# An antibody Fv against a DUF7878 domain

The target is a DUF7878 domain-containing protein from a Chloroflexota bacterium: MISIDFRDARIDGRRPTERHEVLLRIVARLVVTDDGTELFAESEFPIVELAQHLWRWLRVGAVNNSGFTYKSMESEQEDLLWFARESDGWSIGSADRKIAAGVRLEEIRTASERFVDRVSVEIPGSLGVPVRDVIVGS

The starting binder is an antibody Fv: VH: QVQLVQSGAEVKKPGASVKVSCKASGYTFSSYGMHWVRQAPGQGLEWIGKIFPSSGKTHFNQKFEDRATLTVDRSTSTVYMELSSLRSEDTAVYYCAKQQRFRLDYWGQGTTVTVSS VL: DIQMTQSPSSLSASVGDRVTITCRTSGNVLFLLAWYQQKPGKAPKLLIYNADALADAVPSRFSGSGSGTDYTLTISSLQPEDFATYYCQHYYDGSITFGGGTKVEIK

Predicted structure:
Amino acid sequence: MISIDFRDARIDGRRPTERHEVLLRIVARLVVTDDGTELFAESEFPIVELAQHLWRWLRVGAVNNSGFTYKSMESEQEDLLWFARESDGWSIGSADRKIAAGVRLEEIRTASERFVDRVSVEIPGSLGVPVRDVIVGS
Amino acid sequence: QVQLVQSGAEVKKPGASVKVSCKASGYTFSSYGMHWVRQAPGQGLEWIGKIFPSSGKTHFNQKFEDRATLTVDRSTSTVYMELSSLRSEDTAVYYCAKQQRFRLDYWGQGTTVTVSS
Amino acid sequence: DIQMTQSPSSLSASVGDRVTITCRTSGNVLFLLAWYQQKPGKAPKLLIYNADALADAVPSRFSGSGSGTDYTLTISSLQPEDFATYYCQHYYDGSITFGGGTKVEIK
Repeated sequence: MISIDFRDARIDGRRPTERHEVLLRIVARLVVTDDGTELFAESEFPIVELAQHLWRWLRVGAVNNSGFTYKSMESEQEDLLWFARESDGWSIGSADRKIAAGVRLEEIRTASERFVDRVSVEIPGSLGVPVRDVIVGS
Repeated sequence: QVQLVQSGAEVKKPGASVKVSCKASGYTFSSYGMHWVRQAPGQGLEWIGKIFPSSGKTHFNQKFEDRATLTVDRSTSTVYMELSSLRSEDTAVYYCAKQQRFRLDYWGQGTTVTVSS
Repeated sequence: DIQMTQSPSSLSASVGDRVTITCRTSGNVLFLLAWYQQKPGKAPKLLIYNADALADAVPSRFSGSGSGTDYTLTISSLQPEDFATYYCQHYYDGSITFGGGTKVEIK
């Protein structure tokens, strides 16, 4: 079962007070696993911004069977995490690396929902930064 | 340990081209952009452009767009910067630098390119 | 295109002095601004990123501040190894621009 998770969340620099700071200063080690086996990890990942992008995709893109590509608001590296529909299922990747293939859309949806929920609960709890309005707003 | 090792100094005549290499080690090469920055004698830093090794996609400072070419060899974790139609004003130290999010966290040692008649 | 004005272009200071260097941008770069130190004959070294985050192994006497269009690098008590040239750099809209540099010289 695919999981999208994070470890070692922290604030880079000063405590965020503005929306764009909440999106970009909170970073963690992003981890993708399959039944506990680590397939992909990336440090200093802006997990609140990722949660916002996944939440938007879950509302519209996933419902319409559209792919997902994470694009940071301040980066041109548009393929840091992506989901793509293929002839025999879905793929998960980063840049030119295919992390997993033949995945059911429902697994990816469930992993994404769980990730968004974890960020929404654990970041305020551990770092004292409210994030829910940033994730679901605008 | 992240290292960026550049090719040696070059002496060129006006109108020629130069190709500088930058070999990366100590990190996942395809996951991070590689930038090129130059510094003319006694001058500041000037951004030339960048390449994403995963896609080969490039972006350039408009000043260099017509003369600079960036390429990558993923099998050797090496980026190449080629500058054509050289002029004396292109005399500089040329650096490669690894991108981490919004900053250049590791730099090569520099390659001196001298353009003289 | 975002232009960067770094000031002063040079300054003379003594060991122990508090040194302040400023970088002003023609447009809002949010907080996506970095500071670099460069010694003669060496590549630049990252000091500060995200306006105020200290890079690894950088002494705590270095600090950054600012937002929007106005940014500051401060050295709280100048040390002999801090005599160098300092550059600010923005990363916004996919492009990089450097400030003109500030040379910090021994008085």

Binder residues carry H: or L: for the heavy or light chain and are numbered sequentially along each, not by an antibody scheme. Unprefixed residues, including H20 and L24, belong to the target.

The site consists mostly of loops. The heavy chain faces an acidic stretch that includes E42, E44, E74, E76 and D96. The light chain covers the helical residues H20, E21 and L24, along with D12, R14 and R25. All structures and outcomes here come from computation, not measurement.

## Contacts around the site

Trial 1 pairs H:F52T with L:Y49T. H:F52 in CDR-H2 rests against E76 and Q77, and the framework residue L:Y49 against D12. Would you keep this variant or drop it?

Result: Drop it; predicted binding suffers badly. The variant cannot be placed on the target reliably. Threonine probably cannot cover the surface an aromatic ring does, though either edit could be responsible.

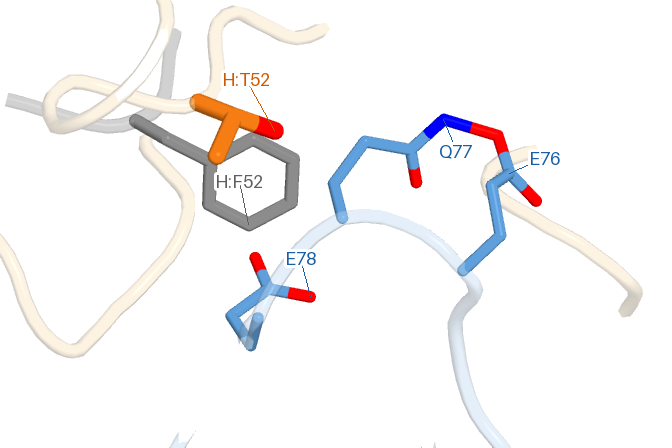
H:F52T near E76, Q77 and E78, with the old side chain gray, the new one orange and target residues blue. Here and below, any dashes link polar atoms that lie close in one sampled model; only those that persist from model to model count as bonds in the text.

Trial 2 combines H:R103N and L:F31R. H:R103 in CDR-H3 forms a salt bridge with E44, while L:F31 in CDR-L1 lies across H20, E21, L24 and R25. Would the Fv bind any differently?

Result: Yes, far more weakly, by prediction. No dependable complex emerges. Asparagine cannot form the salt bridge, and arginine would bring positive charge near R25; either may hurt.

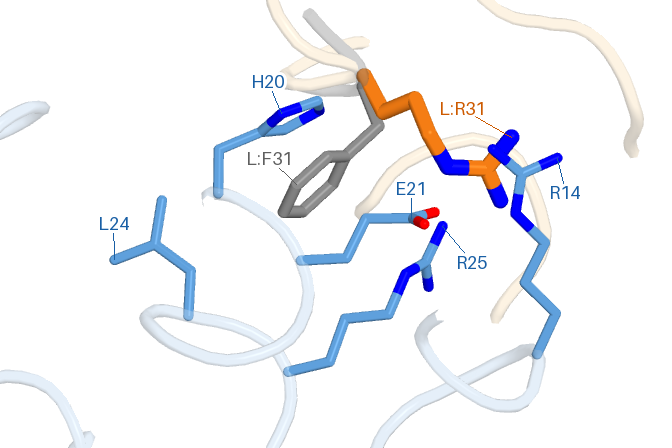
L:F31R, laid onto the earlier design's pose, near H20, E21, L24 and R25.

Trial 3 makes L:D52S in CDR-L2. The aspartate forms salt bridges with R14 and R25, and also leans on R14 and hydrogen-bonds to its backbone. What outcome do you expect?

Result: Binding is likely much impaired, and the model finds no convincing arrangement. This lone edit suggests that the target's arginines need a negative partner, which a short, neutral serine cannot supply.

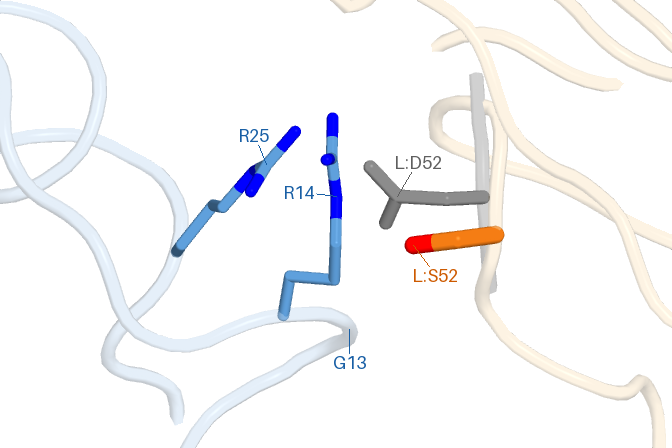
L:D52S beside G13, R14 and R25.

Trial 4 makes H:K57R in CDR-H2, where the lysine only grazes E76. Keep it or drop it?

Result: Drop it; computed binding falls sharply, with no reliable placement. The charge is preserved, and so faint a contact does not explain the loss.

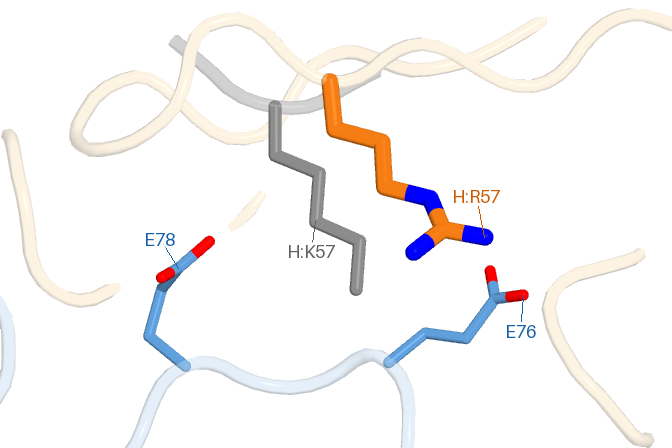
H:K57R near E76 and E78.

Trial 5 brings H:S30F and H:G33V into CDR-H1. The serine hydrogen-bonds to D96, and the glycine brushes Q77. Would binding change?

Result: Yes, it is predicted to be far weaker, and the binding geometry is uncertain. The larger side chains may crowd the interface, or the loop may need glycine's flexibility. The starting Fv remains the best design so far.

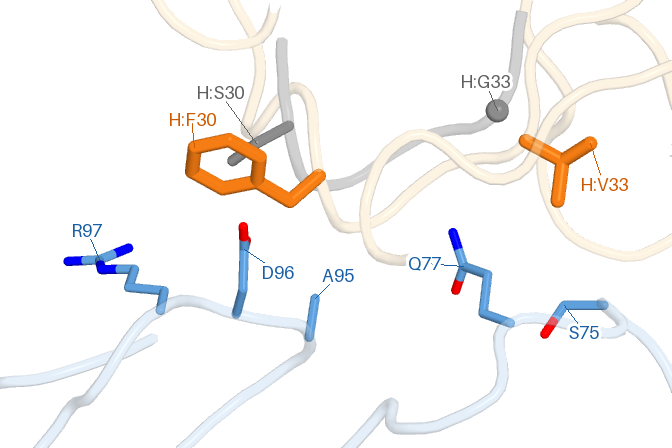
H:S30F and H:G33V near S75, Q77, A95 and D96.

## CDR-L1, CDR-H1 and the neighbouring loops

Trial 6 makes L:L32F in CDR-L1, where the leucine sits against E74. How should binding compare with the best design so far?

Result: It is likely improved, and the edit carries forward. L:F32 now meets L24, while H:F102 loses its contact there. A hydrophobic ring plausibly finds a better partner in L24 than the leucine had in charged E74.

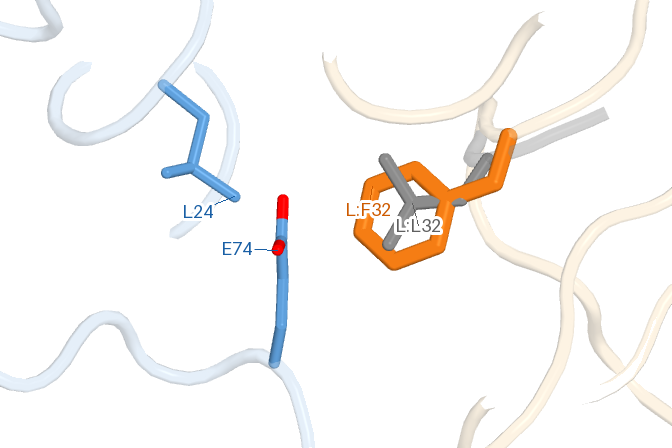
L:L32F with L24 and E74.

Trial 7 makes H:F29S in CDR-H1. The phenylalanine has no lasting contact with the target. Would you keep the serine?

Result: Keep it; predicted binding improves. H:S29 only skims E42. H:Y32 switches its hydrogen bond from E42 to E74, and H:S30 loses its bond to D96. The benefit may be indirect, with the loop settling differently once the ring is gone.

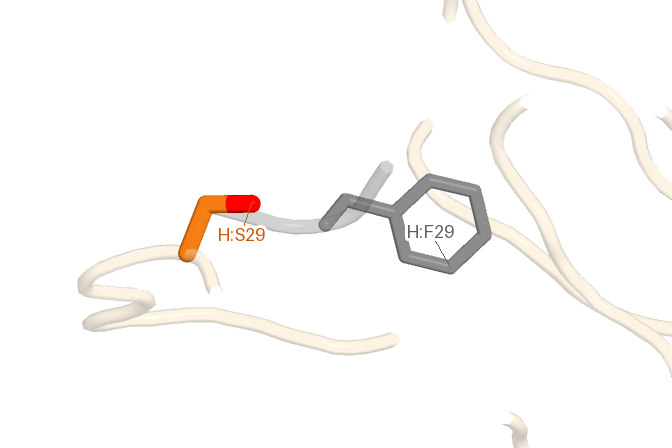
H:F29S, with the old binder laid onto the new pose and no target residue close enough to draw.

Trial 8 pairs H:K50D in CDR-H2 with L:N50R in CDR-L2. The lysine lightly touches E76, and the asparagine's backbone hydrogen-bonds to R25. Would the pair bind any differently from the best design so far?

Result: Yes, much more weakly in the model, so it is dropped. Yet L:R50 forms salt bridges with D12 and E74 and bonds to the backbone of L24, and H:S54 and L:F32 also gain contacts. Meanwhile H:D50 makes no steady contact, and hydrogen bonds vanish from H:Y32 and L:Y91 to E74 and from H:R101 to L24. The new arginine may displace established partners, or the aspartate may suit this acidic surface poorly.

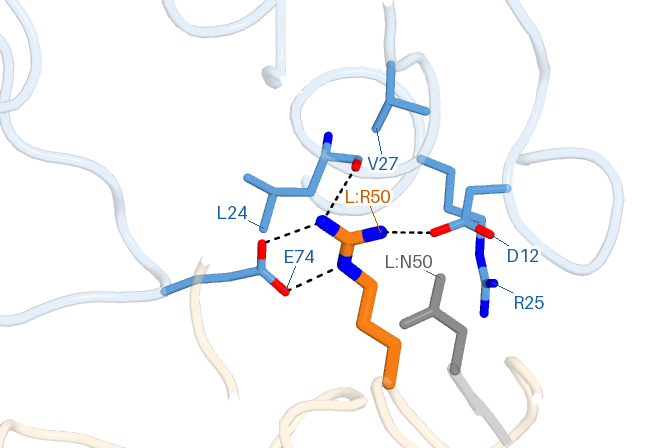
L:N50R among D12, L24, R25, V27 and E74.

Trial 9 makes H:S30A in CDR-H1, where the serine no longer holds on to the target. What do you expect?

Result: Binding is likely comparable, so the serine stays. Alanine makes no lasting contact either, though H:S29 gains a hydrogen bond to E42. The hydroxyl of H:S30 seems dispensable in this design.

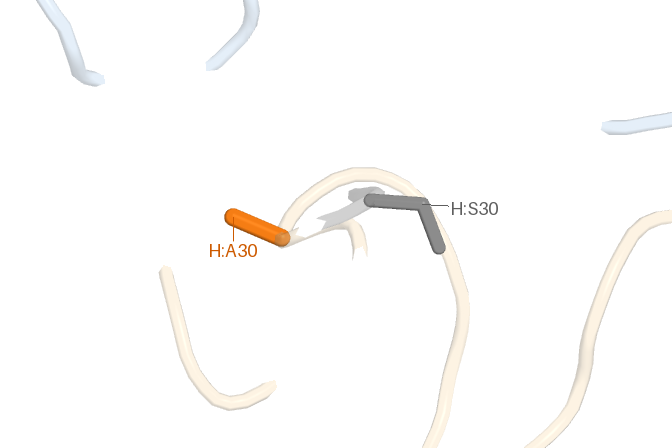
H:S30A, with the old binder laid onto the new pose and no target residue near enough to show.

## The loops facing the acidic stretch

Trial 10 combines H:R101Y in CDR-H3 with L:D93Y in CDR-L3. The arginine lies against E44 and E74, forms a salt bridge with E74 and hydrogen-bonds to the backbone of L24. The aspartate just reaches E76. Keep or drop?

Result: Drop it; modelled binding suffers greatly, and no trustworthy pose remains. Losing the arginine's charge and its link across the site is the likelier cause, but neither edit is tested alone.

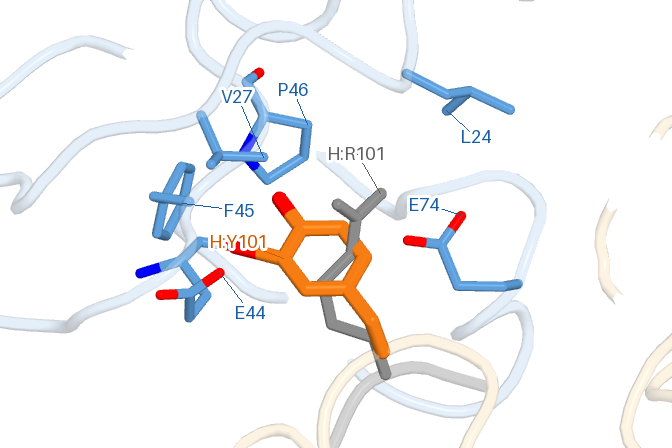
H:R101Y among L24, V27, E44, F45, P46 and E74.

Trial 11 pairs H:S31L in CDR-H1 with H:F52Y in CDR-H2. The serine contacts L80, and the phenylalanine lies along E76 and Q77. Would the Fv bind differently?

Result: Yes, more strongly by prediction, and both edits carry forward. H:L31 reaches E42 as well as L80, and H:Y52 rests on Q77 and E78. H:S29 gains a hydrogen bond to E42, although L:D93 now sits near the similarly charged E76. Leucine may fill more space, while tyrosine keeps a ring and adds a hydroxyl suited to polar neighbours. The credit cannot be divided.

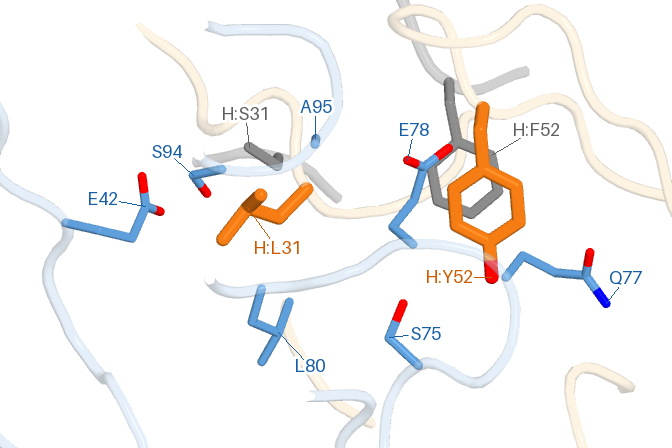
H:S31L and H:F52Y near E42, Q77, E78 and L80.

Trial 12 makes H:F102M in CDR-H3, where the ring presses against E74. What is the expected outcome?

Result: Binding is likely similar, so phenylalanine remains. Methionine also contacts E74, as L:F32 now does, while H:Y32, H:S54 and L:Y91 lose some contact with the target. Either large nonpolar side chain appears to serve.

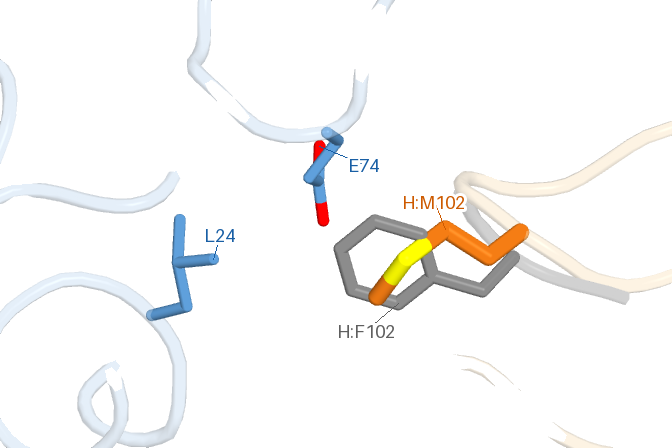
H:F102M beside L24 and E74.

Trial 13 makes H:Q100R in CDR-H3, where the glutamine brushes S43 and E44. Would you keep it or drop it?

Result: Either way; predicted binding hardly shifts, and glutamine stays. Arginine forms a salt bridge with E42, bonds to the backbone of S43 and lies against E44. The cost of stripping water from these charges may cancel the gain.

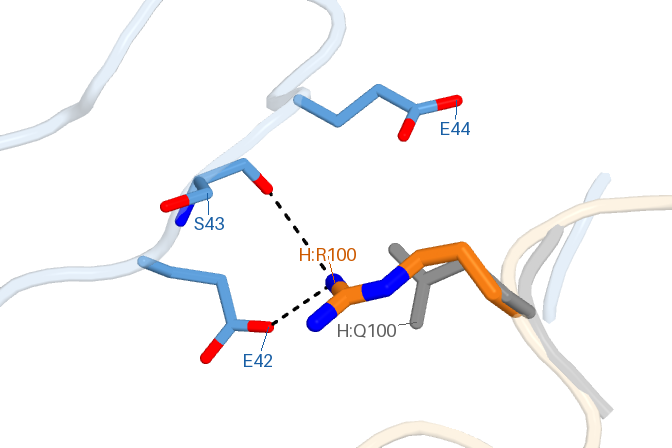
H:Q100R alongside E42, S43 and E44.

Trial 14 makes L:D93K in CDR-L3, reversing a negative charge close to E76. Would binding be any different?

Result: No, essentially the same in the model, and the edit is not adopted. Lysine finds no steady partner, while H:Q100 settles against E44. The repulsion it removes is probably minor.

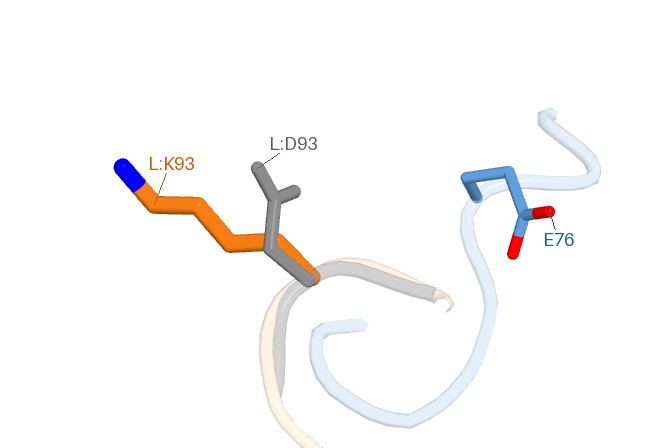
L:D93K near E76.

Trial 15 makes H:S54F in CDR-H2. The serine hydrogen-bonds to E78 and sits against D96. How do you expect the variant to compare?

Result: Binding is likely comparable, and serine is retained. The ring only grazes D96, the hydrogen bond is gone, and L:D93 is no longer close to E76. Small effects may offset each other.

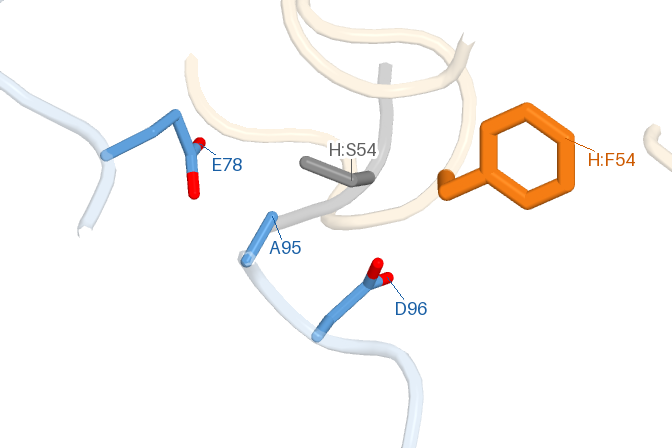
H:S54F near E78, A95 and D96.

## The whole interface

The best design overall comes from trial 11: VH: QVQLVQSGAEVKKPGASVKVSCKASGYTSSLYGMHWVRQAPGQGLEWIGKIYPSSGKTHFNQKFEDRATLTVDRSTSTVYMELSSLRSEDTAVYYCAKQQRFRLDYWGQGTTVTVSS VL: DIQMTQSPSSLSASVGDRVTITCRTSGNVLFFLAWYQQKPGKAPKLLIYNADALADAVPSRFSGSGSGTDYTLTISSLQPEDFATYYCQHYYDGSITFGGGTKVEIK

It carries L:L32F, H:F29S, H:S31L and H:F52Y. Its interface is confidently modelled, and it is predicted to bind far better than the start.

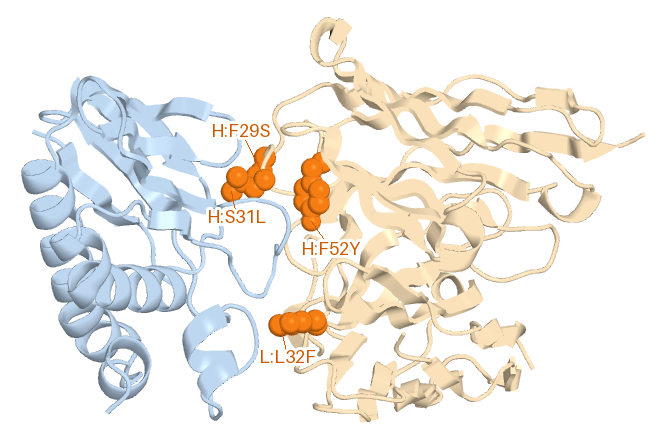
The final complex, with the target pale blue, the binder pale orange and side chains that differ from the start as orange spheres.

On the light chain, the predictions favor aromatic rings at L:31 and L:32 against the helix around L24, and an acid at L:52 facing R14 and R25. On the heavy chain, they favor a small serine at H:29 and, as a pair, leucine at H:31 with tyrosine at H:52. They also favor keeping H:R101 and H:R103 against E74 and E44, and L:Y49 against D12, though these, like L:F31, are tested only in paired edits. H:102 accepts phenylalanine or methionine.

The predictions argue against removing those charged partners or rings, adding bulk at H:30 and H:33 together, combining H:K50D with L:N50R, and even the conservative H:K57R. Although much of the site is acidic, extra positive charge at H:100 or L:93 brings no predicted gain.